# Nanobody variants against a Capnocytophaga Immunity protein 45 domain-containing protein

Target sequence: MNKLKINVVTLKEDEYLIRDSIRFENCSYLQLLIDYEDIATYPDFEDMLIVPSELCKSSLQTGEYLLFTCACGVADDGGWSKIKVTHSEAIVQWDFLRGKPYCFKFSKENYLKEIQIINKKSYTFIPKEIIFPEI

Starting nanobody (VHH), numbered sequentially along the chain: QVQLQESGGGLVQAGGSLRLSCAASGTFTRFFYMGWYRQAPGKEREFVAAILRGGSTVYADSVKGRFTISRDNAKNTVYLQMNSLKPEDTAVYYCAVSLDSVISLSRVSYWGQGTQVTVSS

Co-folded model of the target and the binder:
């Protein structure tokens, strides 16, 4: 069983995040830790953003969800694709459809609990609030 | 733990060039960026440039087009090429390494001891 932790990171005025050579300011993004490691430290994920609405939808039922996207906001522009999220009785499983070497299994309790943080406050999330081209 | 060794500072006339180096050593497997901050006397430490794990670079507006950051992965060393130096660039330059993907002074994980750069008019 993998352990999921989700943090909402809100950027302060003099802080910025760089993803895919795009600079983001004055917004919030999701930091995702799997087994205590920030997934963005893995080469496959370092330029990706987590899509909060898709992650929330993935907690409701089995399906394919765009959990990660490029920072440019253009769907299927390379390097990312939908992920198969499978709900069983006690487990939520992620399977990567493009043959990436990852398969993550979370307890349903852990998955549902962590996803609730996304709706705890009214956040200005990226990629929904992408500011271009200055960022 | 990470240790940072800086070199290349000194005195130079306006319009001149310097190249700073920072070699990182120690035991760490993951970081998001290496970079440079600077602090002039009586001022707050400010961001200069960073190179991200994936090779993307970021510059403060005041140094864009004059400074170039680069990295030698084999030596785990970051360089700052400073061209067209101005007296306003006079400061102590600090190497920085961060385990946080947010570029922020308060989130820097490791600092070097600093190297003085003085630009005379």
């Amino acid at each position: 069983m993998n352990k999921l932790k989700i943090n909402v990171v809100t950027l302060k005025e003099d802080e910025y995040l760089i993803r895919d050579s795009i600079r983001f300011e004055n917004c919030s993004y999701l930091q995702l830790l799997i087994d205590y490691e920030d997934i963005a430290t893995y080469p496959d994920f370092e330029d990706m953003l987590i899509v909060p609405s898709e992650l929330c939808k993935s907690s409701l039922q089995t399906g394919e969800y765009l959990l990660f996207t490029c920072a440019c906001g253009v769907a299927d522009d390379g390097g990312w694709s939908k992920i198969k999220v499978t709900h069983s009785e006690a487990i939520v499983q992620w399977d990567f459809l493009r043959g990436k070497p990852y398969c993550f299994k979370f307890s349903k309790e852990n998955y549902l609990k962590e996803i609730q943080i996304i709706n705890k406050k009214s956040y200005t999330f990226i990629p929904k609030e992408i500011i271009f081209p200055e960022i | 733990q990470v240790q940072l060794q800086e070199s290349g500072g000194g005195l130079v006339q306006a319009g001149g060039s310097l190249r700073l180096s920072c070699a990182a050593s120690g035991t760490f497997t993951r970081f998001f960026y290496m970079g440079w901050y600077r602090q002039a006397p009586g001022k707050e430490r400010e961001f200069v440039a960073a190179i991200l794990r994936g090779g993307s670079t970021v510059y403060a507006d005041s140094v864009k087009g004059r400074f170039t950051i680069s990295r030698d992965n084999a030596k785990n060393t970051v360089y700052l090429q400073m061209n067209s130096l101005k007296p306003e660039d006079t400061a102590v330059y600090y190497c920085a390494v961060s385990l946080d993907s947010v570029i922020s002074l308060s989130r820097v994980s490791y600092w070097g001891q600093g190297t003085q750069v003085t630009v005379s008019s």

All structures and binding outcomes here were computed, and none was tested by experiment.

## Contacts across the three CDR loops

The first variant combined F32L in CDR1, R53E and G54N in CDR2, and V102L in CDR3, and it underperformed the starting design in silico. F32 had rested against target D38, A40 and T41, whereas the leucine only grazed T41. Neither new CDR2 residue made substantial contact. Binder L102 kept target L11 and reached L17, but left E15 and Y29. The nanobody repositioned, bringing its F47 against target Y16 while losing the S101 hydrogen bond to target Y29 and the R107 salt bridge to target E15.

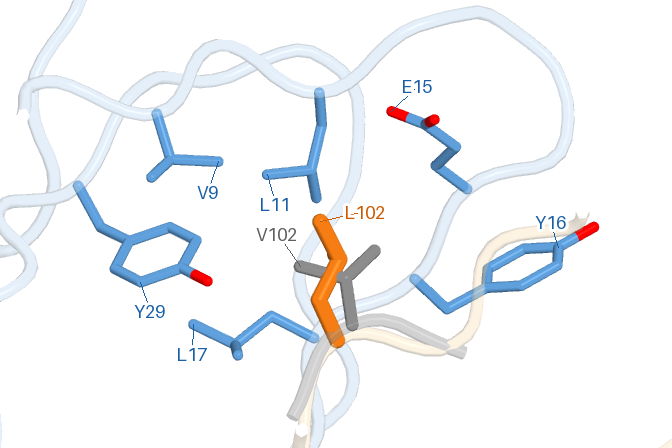
V102L near target L11, E15, L17 and Y29, with the old side chain in gray, the new one in orange and target residues in blue. Each close-up shows one of several predicted models, with close polar atoms joined by dashes; only those that persist from model to model count as bonds in the text.

With F32V and S101L, predicted binding was stronger. Binder S101 had hydrogen-bonded to target Y29; the leucine instead lay against L17, R19 and Y29, suggesting that this patch suited a larger nonpolar side chain. Binder V32 retained target D38 and T41 but not A40. Binder R30 also met target Y36, R53 formed a salt bridge with target E37, and G54 made a backbone hydrogen bond with target T41. Both mutations were carried forward in the new running best, or incumbent.

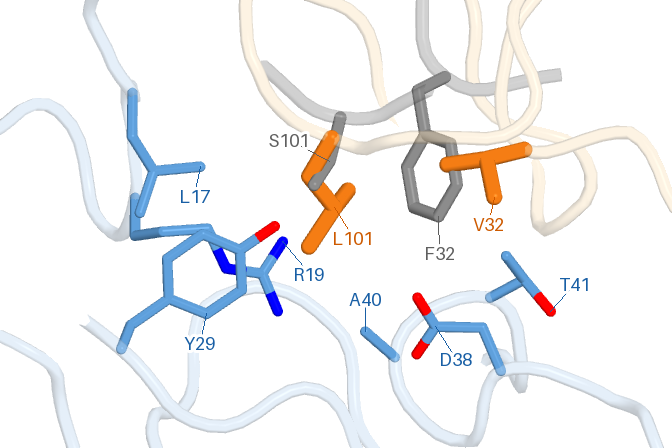
S101L and F32V with target L17, R19, Y29, D38, A40 and T41.

The CDR3 pair S106P and R107H was computed to be highly unfavorable, and no reliable binding mode emerged. In the incumbent, S106 only brushed target E15, but R107 lay against that glutamate, formed a salt bridge with it and hydrogen-bonded to the backbone of target T10. Histidine is shorter and mostly neutral, so it may have been unable to do the same, while proline may have constrained the loop.

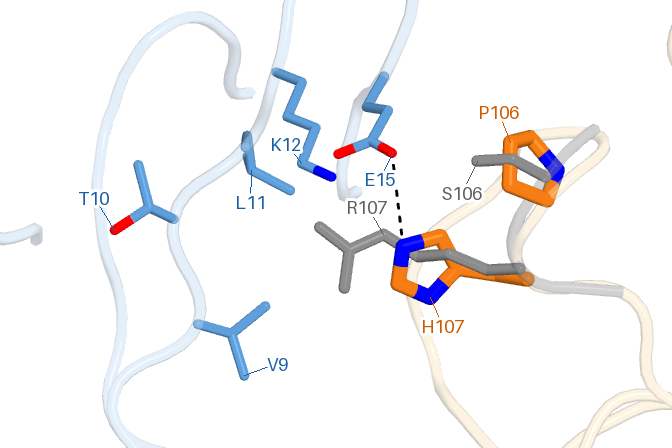
R107H and S106P beside target T10, L11, K12 and E15.

A variant carrying V32I, R53N, L101V and R107F also fell far below the incumbent in silico and could not be placed with confidence. It removed the positive charges that paired with target E37 and E15, and shortened the side chain covering target L17, R19 and Y29. Any of these changes, or the added bulk near target D38 and T41, could have contributed.

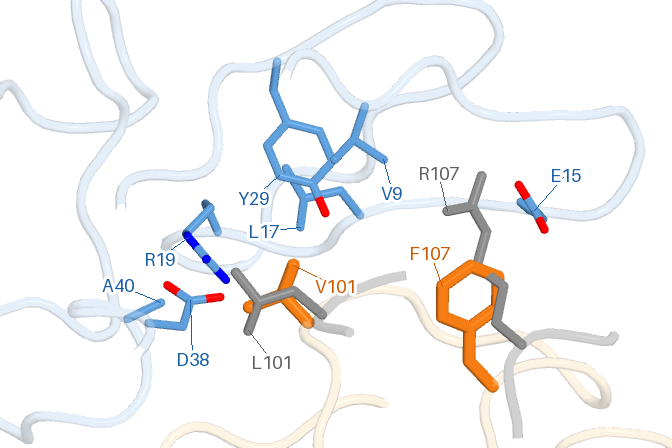
L101V and R107F with target E15, L17, R19 and Y29.

After S106G and R107S, the modelled interface deteriorated sharply. Neither new residue kept a lasting hold on the target, so the interactions of R107 with target E15 and T10 disappeared, and binder L101 also came away from target Y29. A short, uncharged serine apparently could not replace arginine, although the glycine may also have loosened the loop.

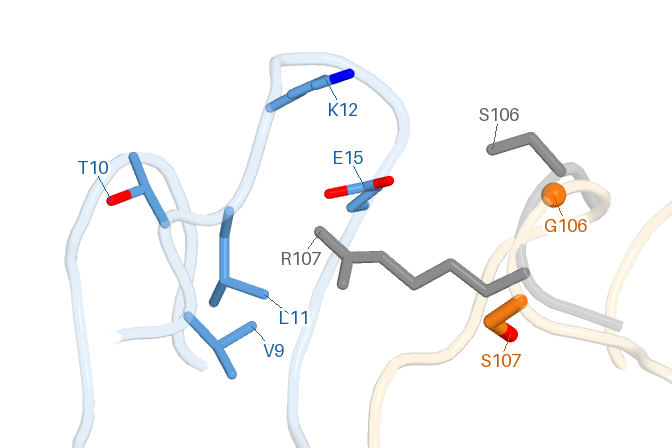
R107S and S106G near target T10, K12 and E15.

Combining F31G in CDR1 with R53L, G54A and G55A in CDR2 weakened predicted binding. Binder L53 still lay against target T41 but could not reproduce the arginine's salt bridge to E37. Binder A54 lost the backbone hydrogen bond to target T41, only skimming T41, P43 and E46. Contacts at binder positions 31 and 55 remained marginal or absent, and I103 parted from target I18. The lost polar bonds may account for the decline.

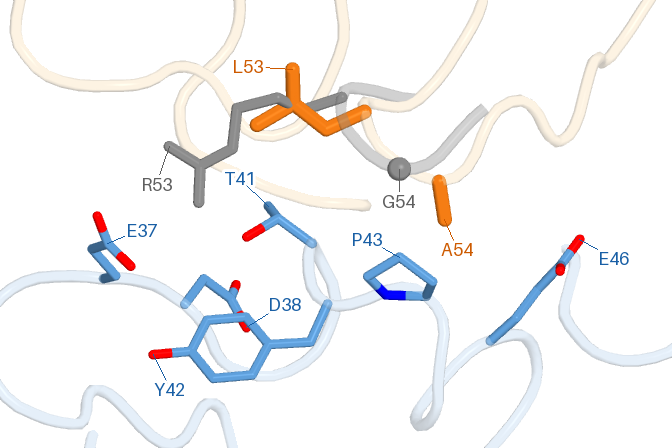
R53L and G54A with target E37, T41, P43 and E46.

The set L52Y, L101Y, V102W and R107N underperformed in silico by a wide margin, leaving the binding geometry unresolved. Binder L52 had only grazed target R19, but L101 and V102 had together covered target L11, E15, L17, R19 and Y29. Adjacent aromatic rings may have crowded that surface, and asparagine removed the charge facing target E15.

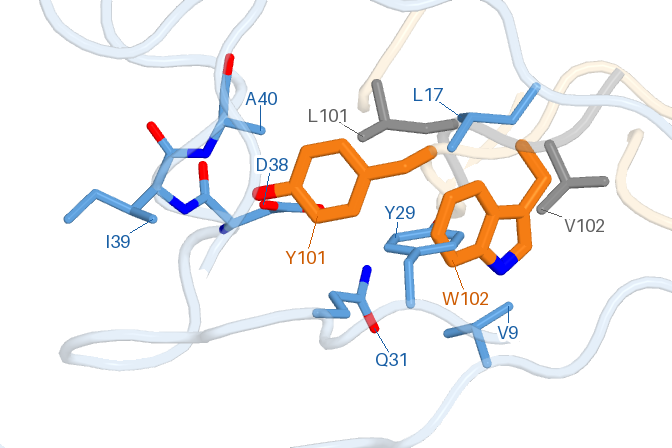
L101Y and V102W laid onto the earlier design's pose, near target V9, L17, Y29 and D38.

## CDR2 and CDR3 along the target's E15–R23 stretch

V32Q and Y33H in CDR1, together with L52V and V58L in CDR2, improved the modelled interface. The nanobody settled into a different position, where V52 met target I18 and L58 moved from I18 to target Y16 and R23. Binder S56 gained a hydrogen bond to target S21. Binder Q32 kept only target T41, and position 33 stayed off the interface. Binder R30 left target Y36, and R53 left target E37 and T41, so broader CDR2 coverage around I18 seemed to outweigh those losses. All four mutations entered the incumbent.

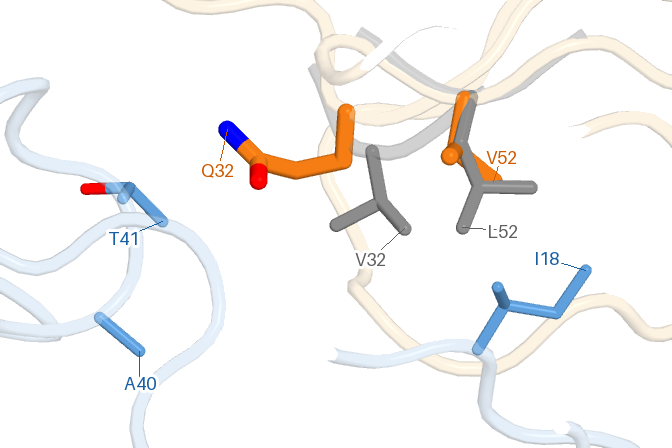
V32Q and L52V with target I18, A40 and T41, the old binder laid onto the new pose.

Predicted binding was weaker with L58I and V102T. Binder I58 retained target Y16 and R23 and added I18. Binder T102 stayed against target L11 and hydrogen-bonded to Y29, but no longer lay against E15, and R107 lost its salt bridge to that glutamate. The added contacts apparently did not compensate for the looser hold on E15.

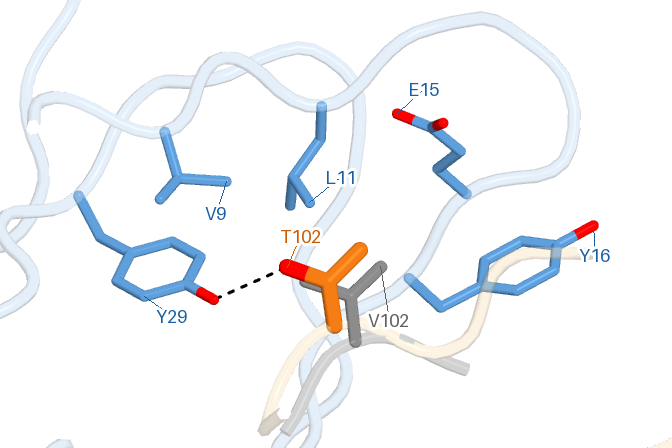
V102T among target V9, L11, E15, Y16 and Y29.

Pairing V102L with R107H was computed to be unfavorable. Binder L102 kept target L11 and Y29 but exchanged E15 for L17, while H107 offered E15 a hydrogen bond in place of a salt bridge. Both mutations thus reduced engagement with the same target glutamate, a plausible cause that could not be assigned to either alone.

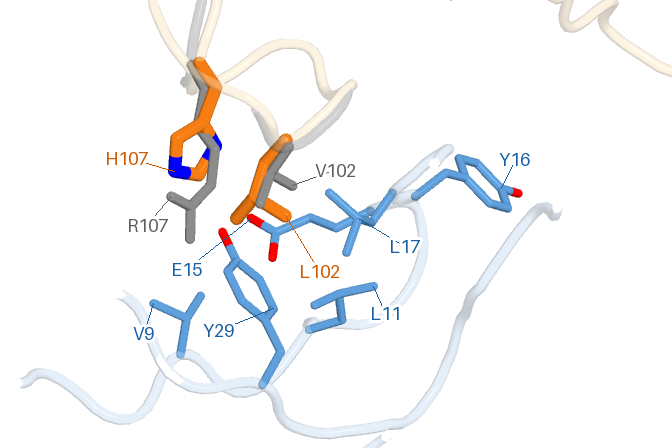
V102L and R107H with target L11, E15, L17 and Y29.

The variant with T57M in CDR2 and I103F in CDR3 had much weaker predicted binding. Binder T57 had brushed target I18, and methionine made no stable contact. Binder F103 preserved the backbone hydrogen bond to target Y16 and lay against Y16 as well as I18. Binder S56 gained a hydrogen bond to the backbone of target S21 and L58 reached I18, while S104 lost its hydrogen bond to target E15. These contacts did not explain so large a drop.

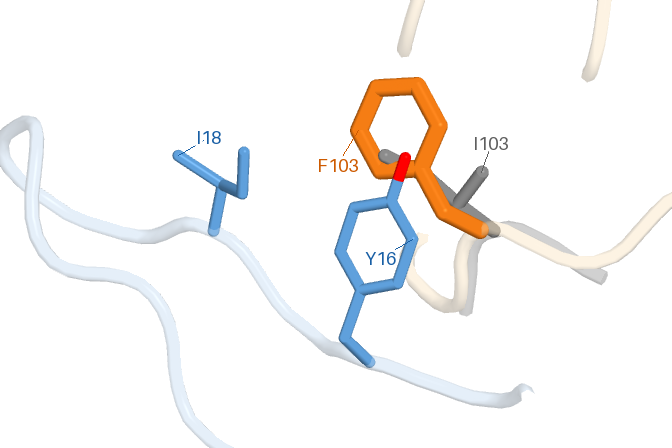
I103F beside target Y16 and I18.

Introducing S56R, T57V, S104A and R107E was strongly unfavorable in the computation, which yielded no dependable complex. Binder S56 had hydrogen-bonded to target S21, T57 had grazed I18, and S104 and R107 had both held E15. Alanine lacks the hydroxyl, and glutamate at 107 would be expected to repel target E15. The new arginine may likewise have been unwelcome near target R19 and R23.

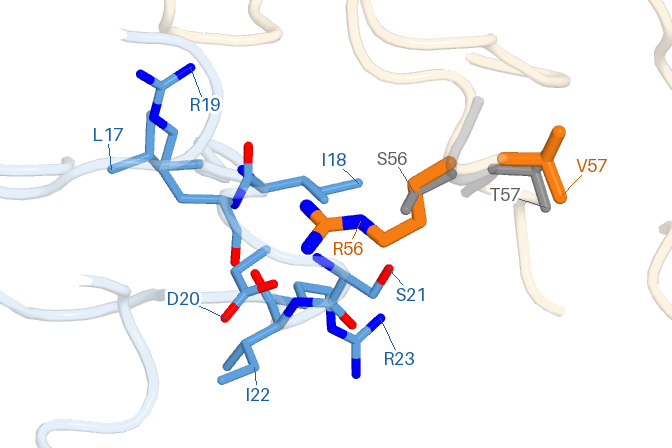
S56R and T57V laid onto the earlier design's pose, with target I18, R19, S21 and R23.

With I103F and R107T, the nanobody greatly underperformed in silico and its placement was uncertain. Binder I103 had rested on target I18 while its backbone bonded to Y16, and R107 had paired with target E15. Threonine could not supply that charge. Because both F103 variants fared badly, the ring itself may also have been a poor fit.

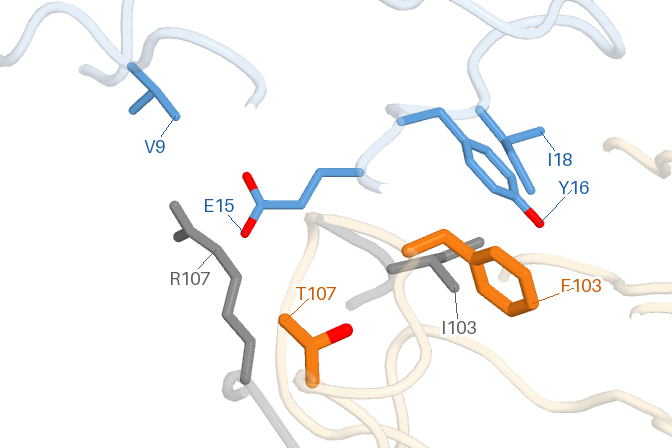
I103F and R107T near target V9, E15, Y16 and I18.

The modelled interface deteriorated severely with R30Y, L99R, L101M and S104N, and no trustworthy arrangement was found. Tyrosine removed the charge that binder R30 had paired with target E37, while arginine added one where L99 had skimmed target T41. The other mutations altered the leucine against target L17 and R19 and the serine bonded to target E15. Their effects could not be separated.

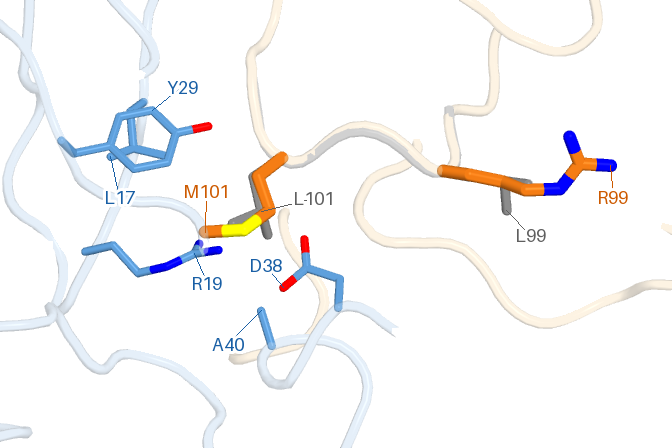
L101M and L99R with target L17, R19, Y29, D38 and A40.

## Loop residues facing target E15, Y29 and E46

L58I combined with V102R underperformed the incumbent in silico. Binder I58 again added target I18 to Y16 and R23. Binder R102 lay against target V9 and L11 but gave up E15 and Y29, and formed no salt bridge. Binder R107 also came close to the similarly charged target K12. The site seemed to suit a compact nonpolar residue better, although the isoleucine may have shared responsibility.

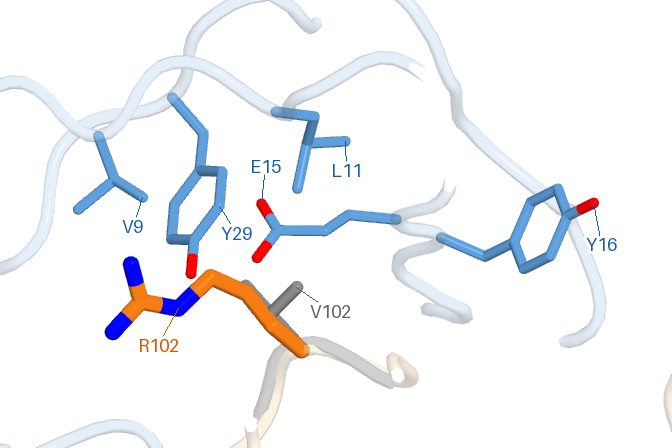
V102R among target V9, L11, E15, Y16 and Y29.

G54T in CDR2 and S104G in CDR3 strengthened predicted binding. Binder G54 had only grazed target E46, and threonine supplied a side chain to rest against it. Binder G104 gave up the serine's hydrogen bond to target E15, merely brushing D14 and E15. However, binder S106 now hydrogen-bonded to E15 and R107 lay more closely against it, perhaps because glycine let the loop adjust. Although binder Q32 left target T41 and L101 left target L17, both mutations were carried into the new incumbent.

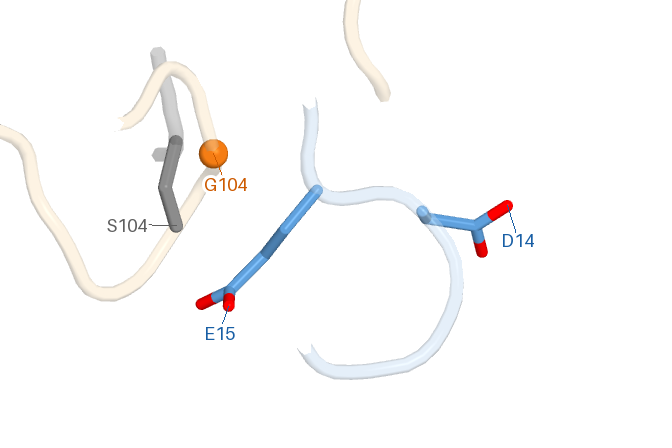
S104G beside target D14 and E15.

The CDR3 mutations L101N and S106F made predicted binding far weaker, with no credible docking geometry. Binder L101 had rested on target Y29, and S106 had hydrogen-bonded to target E15. The pair put a polar amide at a nonpolar contact and a bulky ring where a hydroxyl had met a carboxylate, so either could have disrupted the loop's fit.

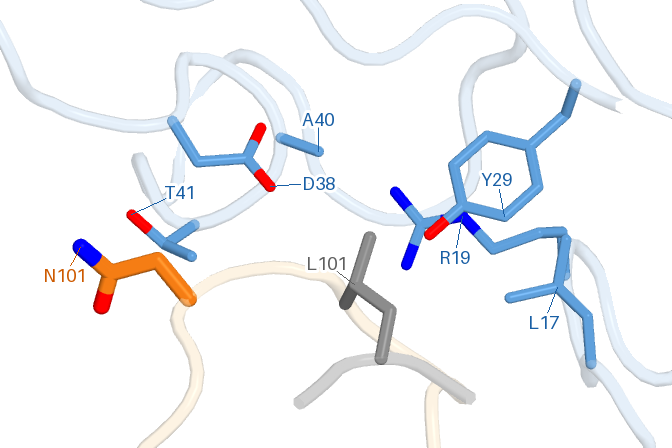
L101N laid onto the earlier design's pose, near target L17, R19 and Y29.

## The resulting interface

The best design overall carried F32Q, Y33H, L52V, G54T, V58L, S101L and S104G. It far outperformed the starting nanobody in silico, and its interface was predicted with confidence.

Its sequence: QVQLQESGGGLVQAGGSLRLSCAASGTFTRFQHMGWYRQAPGKEREFVAAIVRTGSTLYADSVKGRFTISRDNAKNTVYLQMNSLKPEDTAVYYCAVSLDLVIGLSRVSYWGQGTQVTVSS

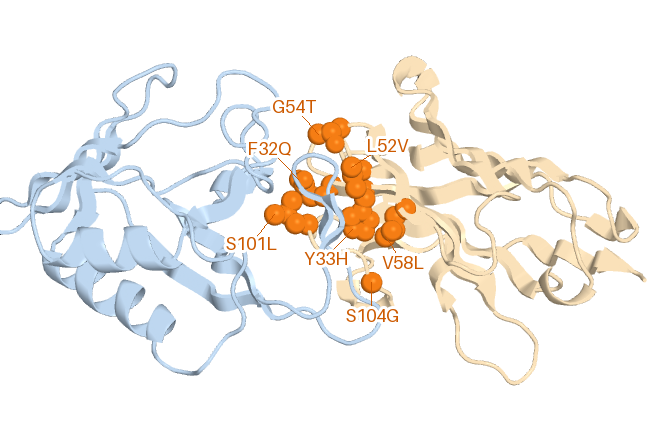
The final complex, with the target in pale blue, the binder in pale orange and side chains that differ from the start as orange spheres.

Because every variant combined mutations, the preferences at individual positions remained inferences. The predictions favored a CDR3 with nonpolar residues at 101–103: leucine against target Y29, valine against L11, E15 and Y29, and isoleucine against Y16 and I18, with a backbone hydrogen bond to Y16. They also favored holding target E15 with a salt bridge from binder R107 and a hydrogen bond from a small polar residue, ultimately S106 with glycine at 104.

In CDR2, the predictions favored valine at 52 against target I18, leucine at 58 against Y16 and R23, serine at 56 bonded to S21, and threonine at 54 against E46. The early contacts of CDR1 with target D38, A40 and T41 appeared dispensable. Framework residue K64 remained near the like charge of target R23, an untested possible liability.

The predictions disfavored every variant that replaced binder R107 or V102, put an aromatic residue at 101–103, or exchanged L101 or S106 for something else. They gave no reason to add contacts at the cost of the hold on target E15.